Client: Which surface of NADH dehydrogenase [ubiquinone] 1 alpha subcomplex subunit 2 does this antibody Fv cover?

Target: MAAAVVRGLGSALAKNLREIRIHVCQTSAASKGTRDFVEQHYVDLKRANADFPILVRECSGVEARLWARYDLGKERSVSLDNMSVDQVAQSLHTLVQAKP

Starting Fv: VH: DVQLQESGPSLVKPSQTLSLTCSVTGDSISSSTWSWIRKFPGNRLEYMGYVNDNGYSGYNPSLKSRISITRDTSKNQYYLDLNSVTTEDTATYYCANWFLNYWGQGTLVTVSA VL: DIVLTQSPATLSVTPGNSVSLSCRASQSDVTSAHWYQQKSHESPRLLIKFTDQLESGIPSRFSGSGSGTDFTLSINSVETEDFGMYFCQQFENNFITFGGGTKLEIK

Predicted complex (target, then binder):
Amino acid sequence: MAAAVVRGLGSALAKNLREIRIHVCQTSAASKGTRDFVEQHYVDLKRANADFPILVRECSGVEARLWARYDLGKERSVSLDNMSVDQVAQSLHTLVQAKP
Amino acid sequence: DVQLQESGPSLVKPSQTLSLTCSVTGDSISSSTWSWIRKFPGNRLEYMGYVNDNGYSGYNPSLKSRISITRDTSKNQYYLDLNSVTTEDTATYYCANWFLNYWGQGTLVTVSA
Amino acid sequence: DIVLTQSPATLSVTPGNSVSLSCRASQSDVTSAHWYQQKSHESPRLLIKFTDQLESGIPSRFSGSGSGTDFTLSINSVETEDFGMYFCQQFENNFITFGGGTKLEIK
């Protein structure tokens, strides 16, 4: 399911976005779905979007959070705490489609 | 293929707890997020909540603290408990996956004295 | 709270004609809509995901589009099997809501 969402994004990240940042705790239960998403899907997403910045920041105790930066310095974020891999994938697709 | 089947009572008295089971075959519930949805008379759909593969649950705020969604991975089942029901809880109850592309057949639950 | 308003509530159509069903979101942070068909005595069936992506196995006469908070399901050349209820749905902030539905019925 999450793989199909990631494949559906294809090479289109730069179309609507300037940058994605993923904040994640290395060890917490709350970040497990986000760690698993990165482990399972980061490489395919980056390969499809080779010149697009996808930043993964691991910090002890940090809230898992997905940030998207759009044109004109506008940003949105969503908490990923306690989400499954499927829910993280859905949140990414929603932010990619956003037009703040 | 993934199949979902709801089971439980078709009639519940007001003030009691409505308890339903969703049995999943063709996939393990431990690897996905699973939902309950209901359809009222008059064809309105309401998303009730989920339980995910990390064991966390999320609920529709309109159901406040009346709802509990839990799972038993050893039985490949997940459950809905809705407390303190009224006749307004009469609906067809569906289980479904997170992306809402696999649904159970639905089970009608009538709340009546 | 996010409200999805579907219009019209009922749409009567002669088979062979084309129709469009509307779904409007109450908040600008709703960026995509998903569309379901439900026929009598059946479970809902996903038609369109992420506004314009056709679900596998769904006929190509179904299509979706969106502009701002307005989302549209189009059915080109309605067939008799298409009559039933249609719902839009959204996934904002891990919160799922459905529209009130449009009934598509034979004229």
């Amino acid at each position: 399911m999450a793989a199909a969402v990631v494949r559906g994004l294809g090479s289109a990240l730069a179309k609507n976005l300037r940058e994605i940042r993923i904040h994640v705790c290395q060890t917490s239960a709350a970040s497990k779905g986000t760690r698993d998403f990165v482990e399972q899907h980061y490489v395919d997403l980056k390969r499809a979007n080779a010149d697009f910045p996808i930043l993964v920041r691991e910090c002890s105790g940090v809230e898992a959070r997905l940030w998207a930066r759009y044109d004109l310095g506008k940003e949105r974020s969503v908490s990923l705490d306690n989400m499954s891999v499927d829910q993280v994938a859905q949140s990414l697709h929603t932010l990619v489609q956003a037009k703040p | 293929d993934v199949q979902l089947q709801e089971s439980g009572p078709s009639l519940v008295k007001p003030s009691q707890t409505l308890s339903l089971t969703c049995s999943v075959t063709g996939d393990s519930i431990s690897s996905s997020t699973w939902s309950w949805i209901r359809k009222f008379p008059g064809n309105r759909l309401e998303y009730m909540g989920y339980v995910n593969d990390n064991g966390y649950s999320g609920y529709n705020p309109s159901l406040k603290s009346r709802i509990s969604i839990t799972r038993d991975t050893s039985k490949n089942q997940y459950y809905l408990d809705l407390n303190s029901v009224t006749t307004e809880d009469t609906a067809t109850y569906y289980c479904a996956n997170w992306f809402l592309n696999y649904w159970g057949q639905g089970t009608l639950v009538t709340v009546s004295a | 709270d996010i409200v999805l308003t579907q219009s019209p509530a009922t749409l009567s159509v002669t088979p062979g004609n084309s129709v469009s069903l509307s779904c409007r979101a109450s908040q600008s942070d709703v960026t995509s809509a998903h569309w379901y068909q439900q026929k009598s005595h059946e479970s809902p069936r996903l038609l369109i995901k992420f506004t314009d992506q056709l679900e596998s196995g769904i006929p190509s006469r179904f299509s979706g589009s969106g502009s701002g908070t307005d989302f549209t399901l189009s059915i080109n050349s309605v067939e008799t099997e298409d009559f039933g209820m249609y719902f839009c749905q959204q996934f904002e902030n891990n919160f799922i809501t459905f529209g009130g539905g449009t009934k598509l019925e034979i004229k």

Consultant: Mainly the last helix, the loops flanking it and the N-terminus. Nothing here is assayed: structures and binding effects are all model predictions. Numbering is sequential along each chain. Residues marked heavy or light are the binder's, and the rest are the target's. Each mutant is built on and compared with the reference, the best design so far.

Client: Heavy Phe99 rests on Met1, Val5 and Asp86, while light Val30 has no steady contact. Is heavy F99Y/light V30R bad news for binding?

Consultant: Yes, binding is predicted to weaken. The tyrosine hydrogen-bonds to Asp86's backbone and the arginine reaches Ala98 and Lys99, but light Thr31 and light Phe50 lose contacts, perhaps outweighing those gains.

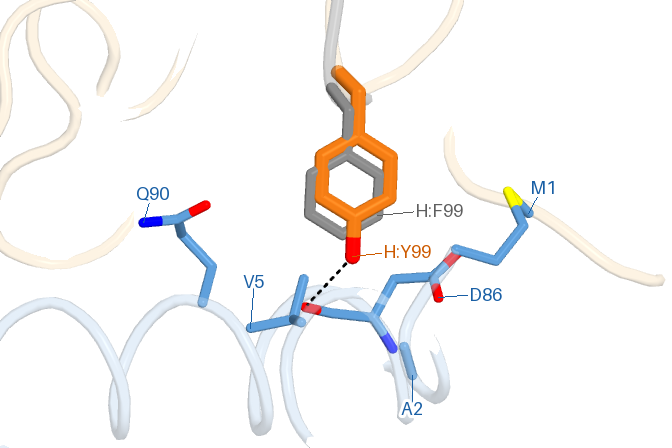
Heavy F99Y beside Met1, Val5 and Asp86, with the old side chain gray, the new orange and target residues blue. Each close-up shows one of several predicted models, with close polar atoms joined by dashes; the discussion ignores those that don't recur across predictions.

Client: Heavy Asn101 grazes Met1, and light Asn94 lies against Met83 and Gln87. Does heavy N101M/light N94W make a better binder?

Consultant: No, a far worse one is predicted, with no reliable placement. Tryptophan may be too bulky there, though either substitution could be responsible.

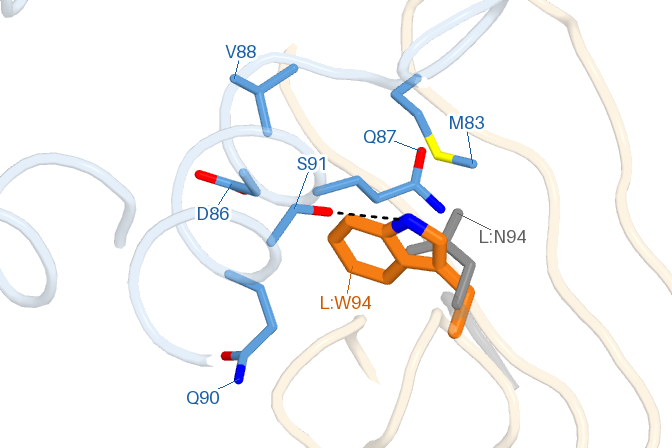
Light N94W near Met83, Gln87 and Gln90.

Client: Heavy Tyr50 touches Gln87, and heavy Tyr56 hydrogen-bonds to Asn82. What would you anticipate from heavy Y50L/Y56K?

Consultant: A steep predicted decline. The model cannot settle the complex, possibly because two flat supports for target amides disappear together.

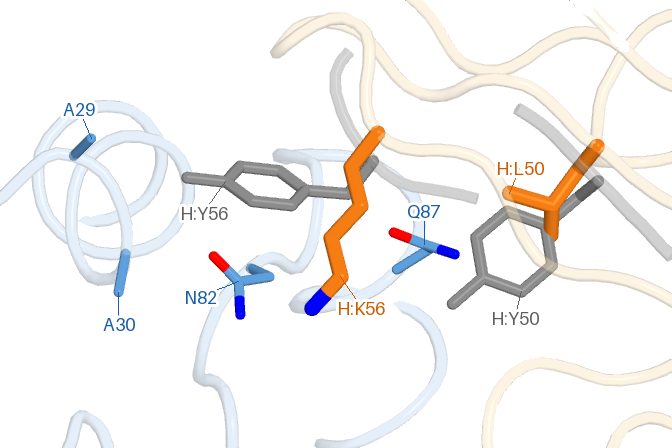
Heavy Y50L/Y56K with Asn82 and Gln87.

Client: Is heavy Y50F/light F50V bad news? The heavy ring meets Gln87, and the light one covers Val5, Gln90 and His93.

Consultant: Yes, very bad in the prediction, leaving no dependable pose. Valine probably cannot span the ring's patch, although the missing hydroxyl could also matter.

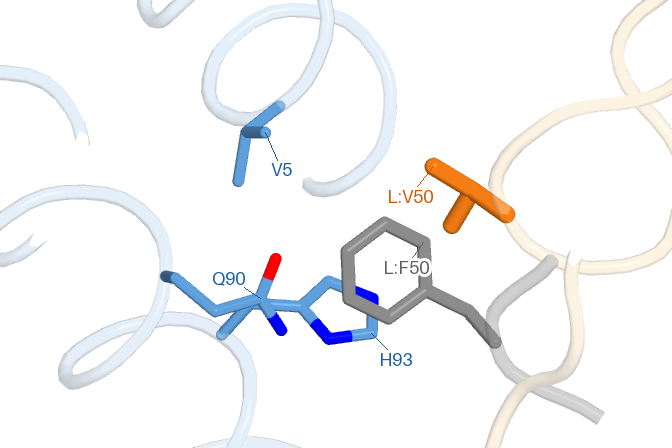
Light F50V facing Val5, Gln90 and His93.

Client: Does heavy Y56D/light F91H improve binding, given that the old rings sit on Asn82 and Gln90 respectively?

Consultant: No, predicted binding is much worse and the docking uncertain. Smaller, more polar groups may cover these amides poorly.

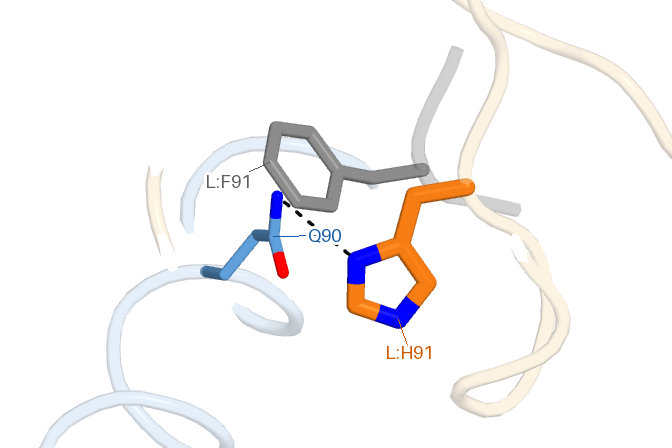
Light F91H next to Gln90.

Client: Heavy Asn54 hydrogen-bonds to Met83's backbone, and light Phe50 spans Val5, Gln90 and His93. What do you expect from heavy N54Y/light F50L?

Consultant: A predicted decline. The tyrosine reaches Lys32 and Gly33 and hydrogen-bonds to Asp36, but gives up the backbone bond. The leucine keeps only His93. Either loss might explain it.

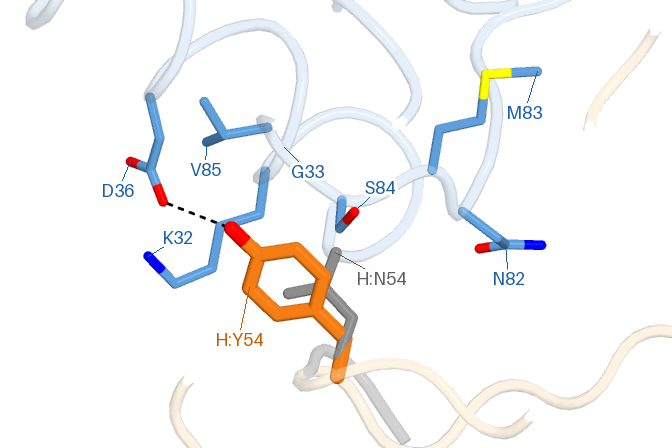
Heavy N54Y among Lys32, Gly33, Asp36 and Met83.

Client: Does heavy Y50F/N54L hurt, with the originals touching Gln87 and Met83's backbone?

Consultant: Yes, the prediction worsens. The phenylalanine still meets Gln87, while the leucine lies on Lys32 and Asn82, its side chain unable to hydrogen-bond. Since the pose survives heavy Y50F here, light F50V looks the likelier cause of that earlier collapse.

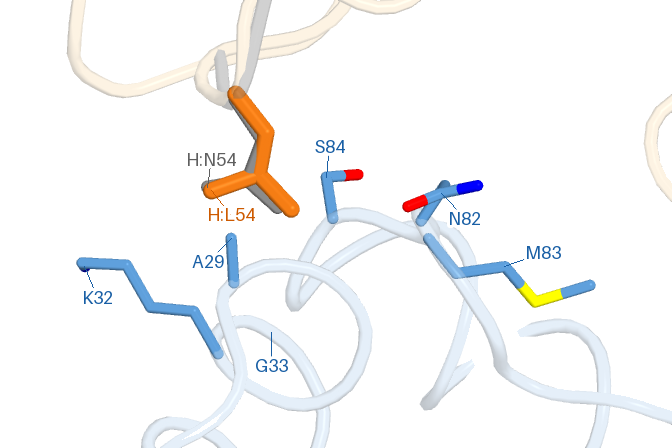
Heavy N54L near Lys32, Asn82 and Met83.

Client: Heavy Asp53 only brushes Ser84, and light Val30 has no regular partner. Is heavy D53S/light V30R a better binder?

Consultant: Yes, by prediction, and it becomes the reference. The arginine runs along Ala98, Lys99 and Pro100 with backbone hydrogen bonds, despite the like charge of Arg76. The serine still hardly touches Ser84, but heavy Thr33 gains hydrogen bonds to Asp86. Removing a negative charge may ease that approach, though neither substitution is isolated.

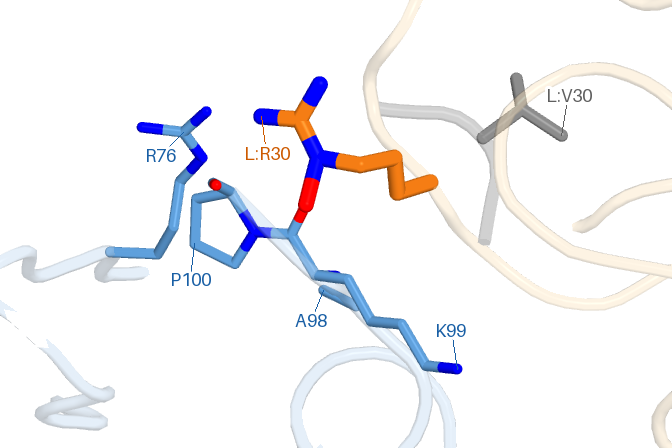
Light V30R by Arg76, Ala98, Lys99 and Pro100, with the old binder laid onto the new pose.

Client: Heavy Thr33 now bonds to Ser84 and Asp86, and heavy Phe99 contacts Met1, Val5 and Asp86. What would heavy T33Y/F99Y do?

Consultant: Predicted binding falls sharply, without a trustworthy pose. Heavy F99Y has docked before, so I suspect the other ring crowds a site suited to a small hydroxyl side chain.

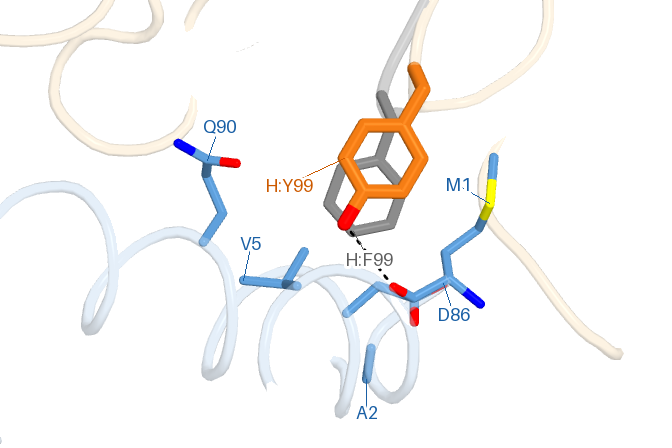
Heavy F99Y with Met1, Val5 and Asp86.

Client: Is heavy F99Y/light F91G bad news? Heavy Phe99 has those same partners, and light Phe91 sits on Gln90.

Consultant: Yes, it is modelled as weaker. The tyrosine adds its bond to Asp86's backbone, but the glycine makes no lasting contact. Heavy Trp98 picks up Gln90, apparently without compensating for the missing ring.

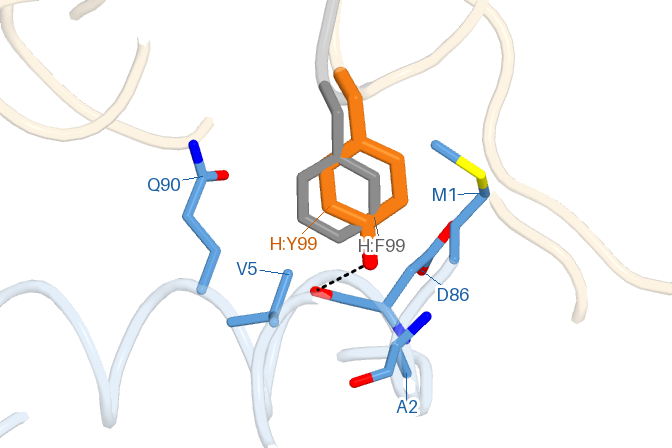
Heavy F99Y near Val5, Asp86 and Gln90.

Client: Heavy Tyr56 packs against and bonds to Asn82, and light Ser32 skims Gln97. Does heavy Y56N/light S32M bind better?

Consultant: No, worse in the model. The asparagine bonds to Asn82's backbone and the methionine lies against Gln97. The contacts don't readily explain the decline.

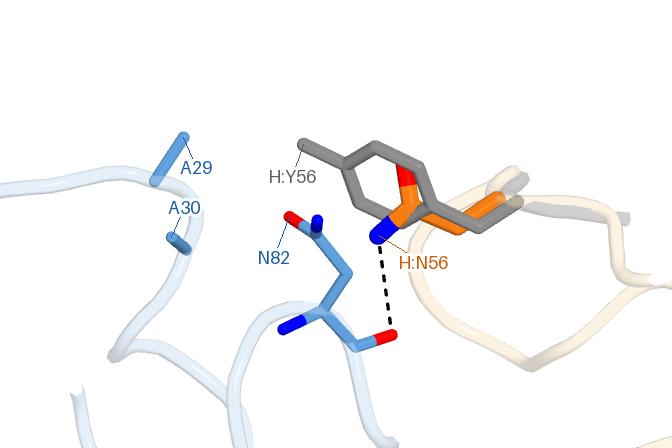
Heavy Y56N by Ala29, Ala30 and Asn82.

Client: What would you anticipate from light S32V/F91Y, where the serine skims Gln97 and the phenylalanine covers Gln90?

Consultant: A predicted improvement, making this the reference. The valine nestles against Thr94 and Gln97, the tyrosine keeps Gln90, and light Phe50 gains Gln97, though heavy Tyr50 loses Gln87. A compact nonpolar group plausibly fits the helix end, but the hydroxyl may contribute too.

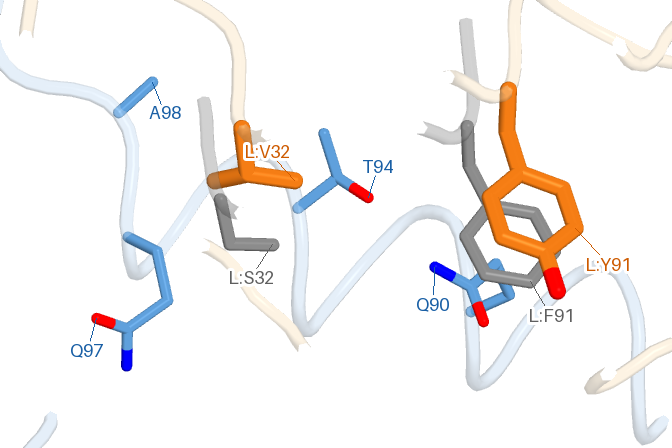
Light S32V/F91Y against Gln90, Thr94 and Gln97.

Client: Heavy Phe99 now touches Met1, Ala2, Val5, Asp86 and Gln90, and light Gln53 hydrogen-bonds to His93. Is heavy F99Y/light Q53E bad news?

Consultant: No, the prediction is good news, and the pair joins the reference. The tyrosine keeps those partners and bonds to Asp86's backbone. The glutamate retains His93, and a carboxylate may be the stronger acceptor. Earlier mutants with this tyrosine fare worse, so it cannot simply take the credit.

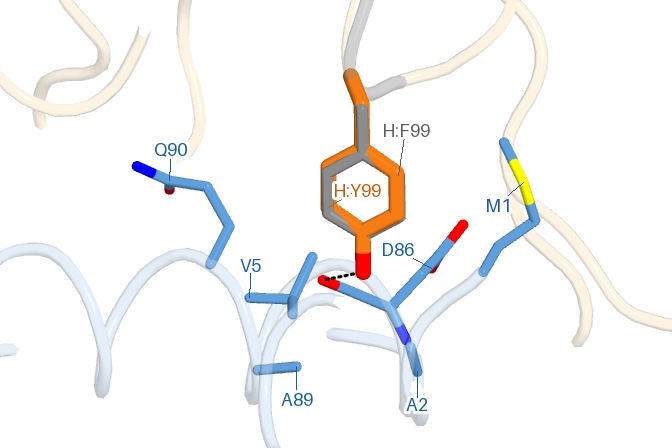
Heavy F99Y among Met1, Ala2, Val5, Asp86 and Gln90.

Client: Heavy Tyr56 rests on Asn82, and light Val32 on Thr94, Gln97 and Ala98. Does heavy Y56M/light V32K make a better binder?

Consultant: No, a much poorer one is predicted, with no convincing pose. Lysine may suit that snug site badly, and the ring over Asn82 is also gone.

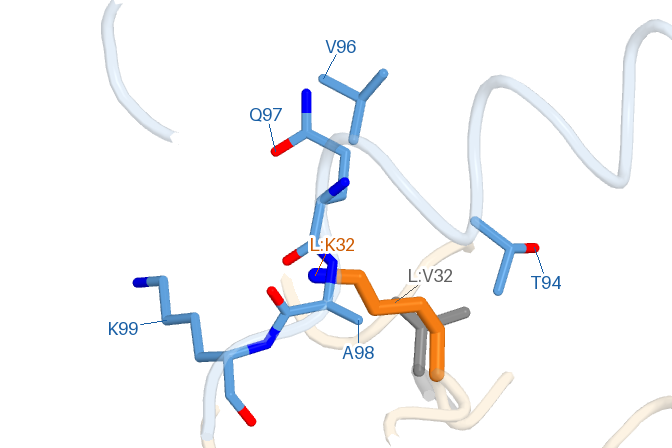
Light V32K near Thr94, Gln97 and Ala98, with the mutant laid onto the earlier design's pose.

Client: Light Asp29 grazes Arg76, and light Phe50 covers His93, Thr94 and Gln97. What do you expect from light D29Q/F50N?

Consultant: A large predicted drop, with the placement unresolved. Losing the ring is the likelier cause, though a negative charge near Arg76 also goes.

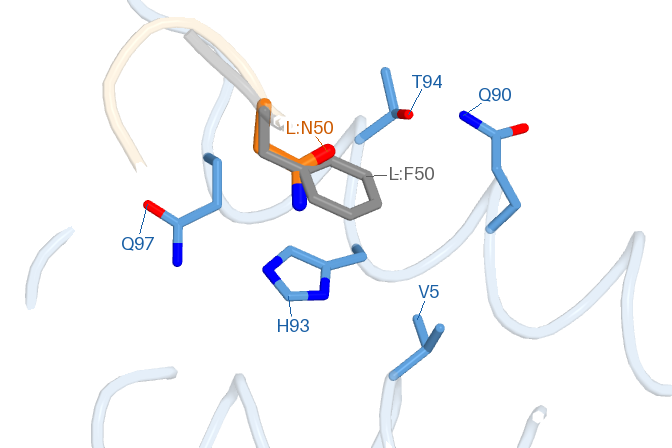
Light F50N by His93, Thr94 and Gln97, with the mutant laid onto the earlier design's pose.

Client: Heavy Tyr99 bonds to Asp86's backbone, while light Arg30 touches Tyr70, Arg76 and Pro100 and bonds to Ala98's backbone. Is reverting them, heavy Y99F/light R30V, bad news?

Consultant: Neither good nor bad: predicted binding is about the same, so the reference stays. Both bonds vanish, the phenylalanine keeps its packing, and the valine touches only Arg76. Unless their effects cancel, the earlier gains may owe more to heavy D53S and light Q53E.

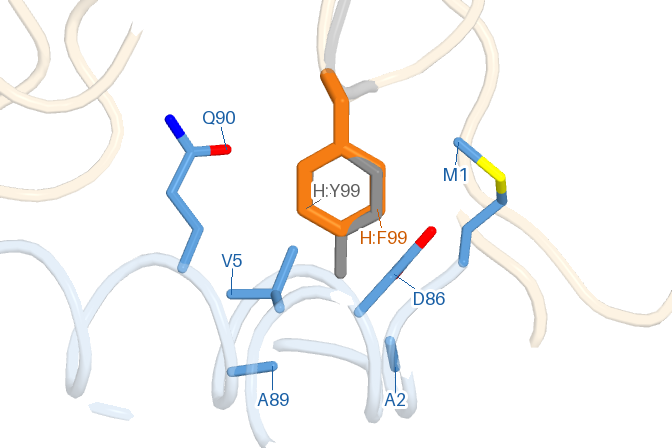
Heavy Y99F beside Met1, Val5, Asp86 and Gln90.

Client: Which design comes out best?

Consultant: The one carrying heavy D53S/F99Y and light V30R/S32V/Q53E/F91Y. It has a confident modelled interface and is predicted to bind far better than the start.

Final Fv: VH: DVQLQESGPSLVKPSQTLSLTCSVTGDSISSSTWSWIRKFPGNRLEYMGYVNSNGYSGYNPSLKSRISITRDTSKNQYYLDLNSVTTEDTATYYCANWYLNYWGQGTLVTVSA VL: DIVLTQSPATLSVTPGNSVSLSCRASQSDRTVAHWYQQKSHESPRLLIKFTDELESGIPSRFSGSGSGTDFTLSINSVETEDFGMYFCQQYENNFITFGGGTKLEIK

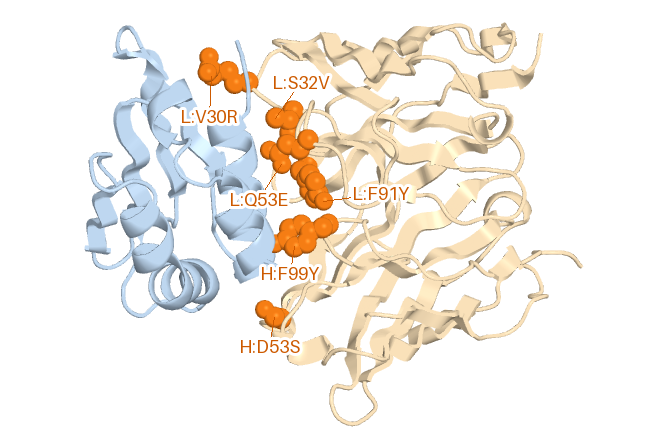
The final complex, target pale blue and binder pale orange, with side chains that differ from the start as orange spheres.

Client: What does this target want from a binder?

Consultant: The predictions favor aromatic rings along the last helix and N-terminus: heavy Trp98 on Asp86 and Gln87, tyrosine or phenylalanine at heavy 99 over Met1 and Val5, light Tyr91 on Gln90, and light Phe50 across His93, Thr94 and Gln97. Heavy Tyr56 covers Asn82.

They also favor small hydrogen-bonding side chains, heavy Thr33 and heavy Asn52, toward the stretch from Asn82 to Gln87, with serine at heavy 53 and asparagine kept at heavy 54. Compact light Val32 suits the helix end, and light Glu53 pairs with His93.

They argue against removing the rings at light 50, light 91 or heavy 56, adding bulk at heavy 33 or light 94, and placing long side chains at light 32. Because the substitutions come in pairs, each of these preferences remains an inference.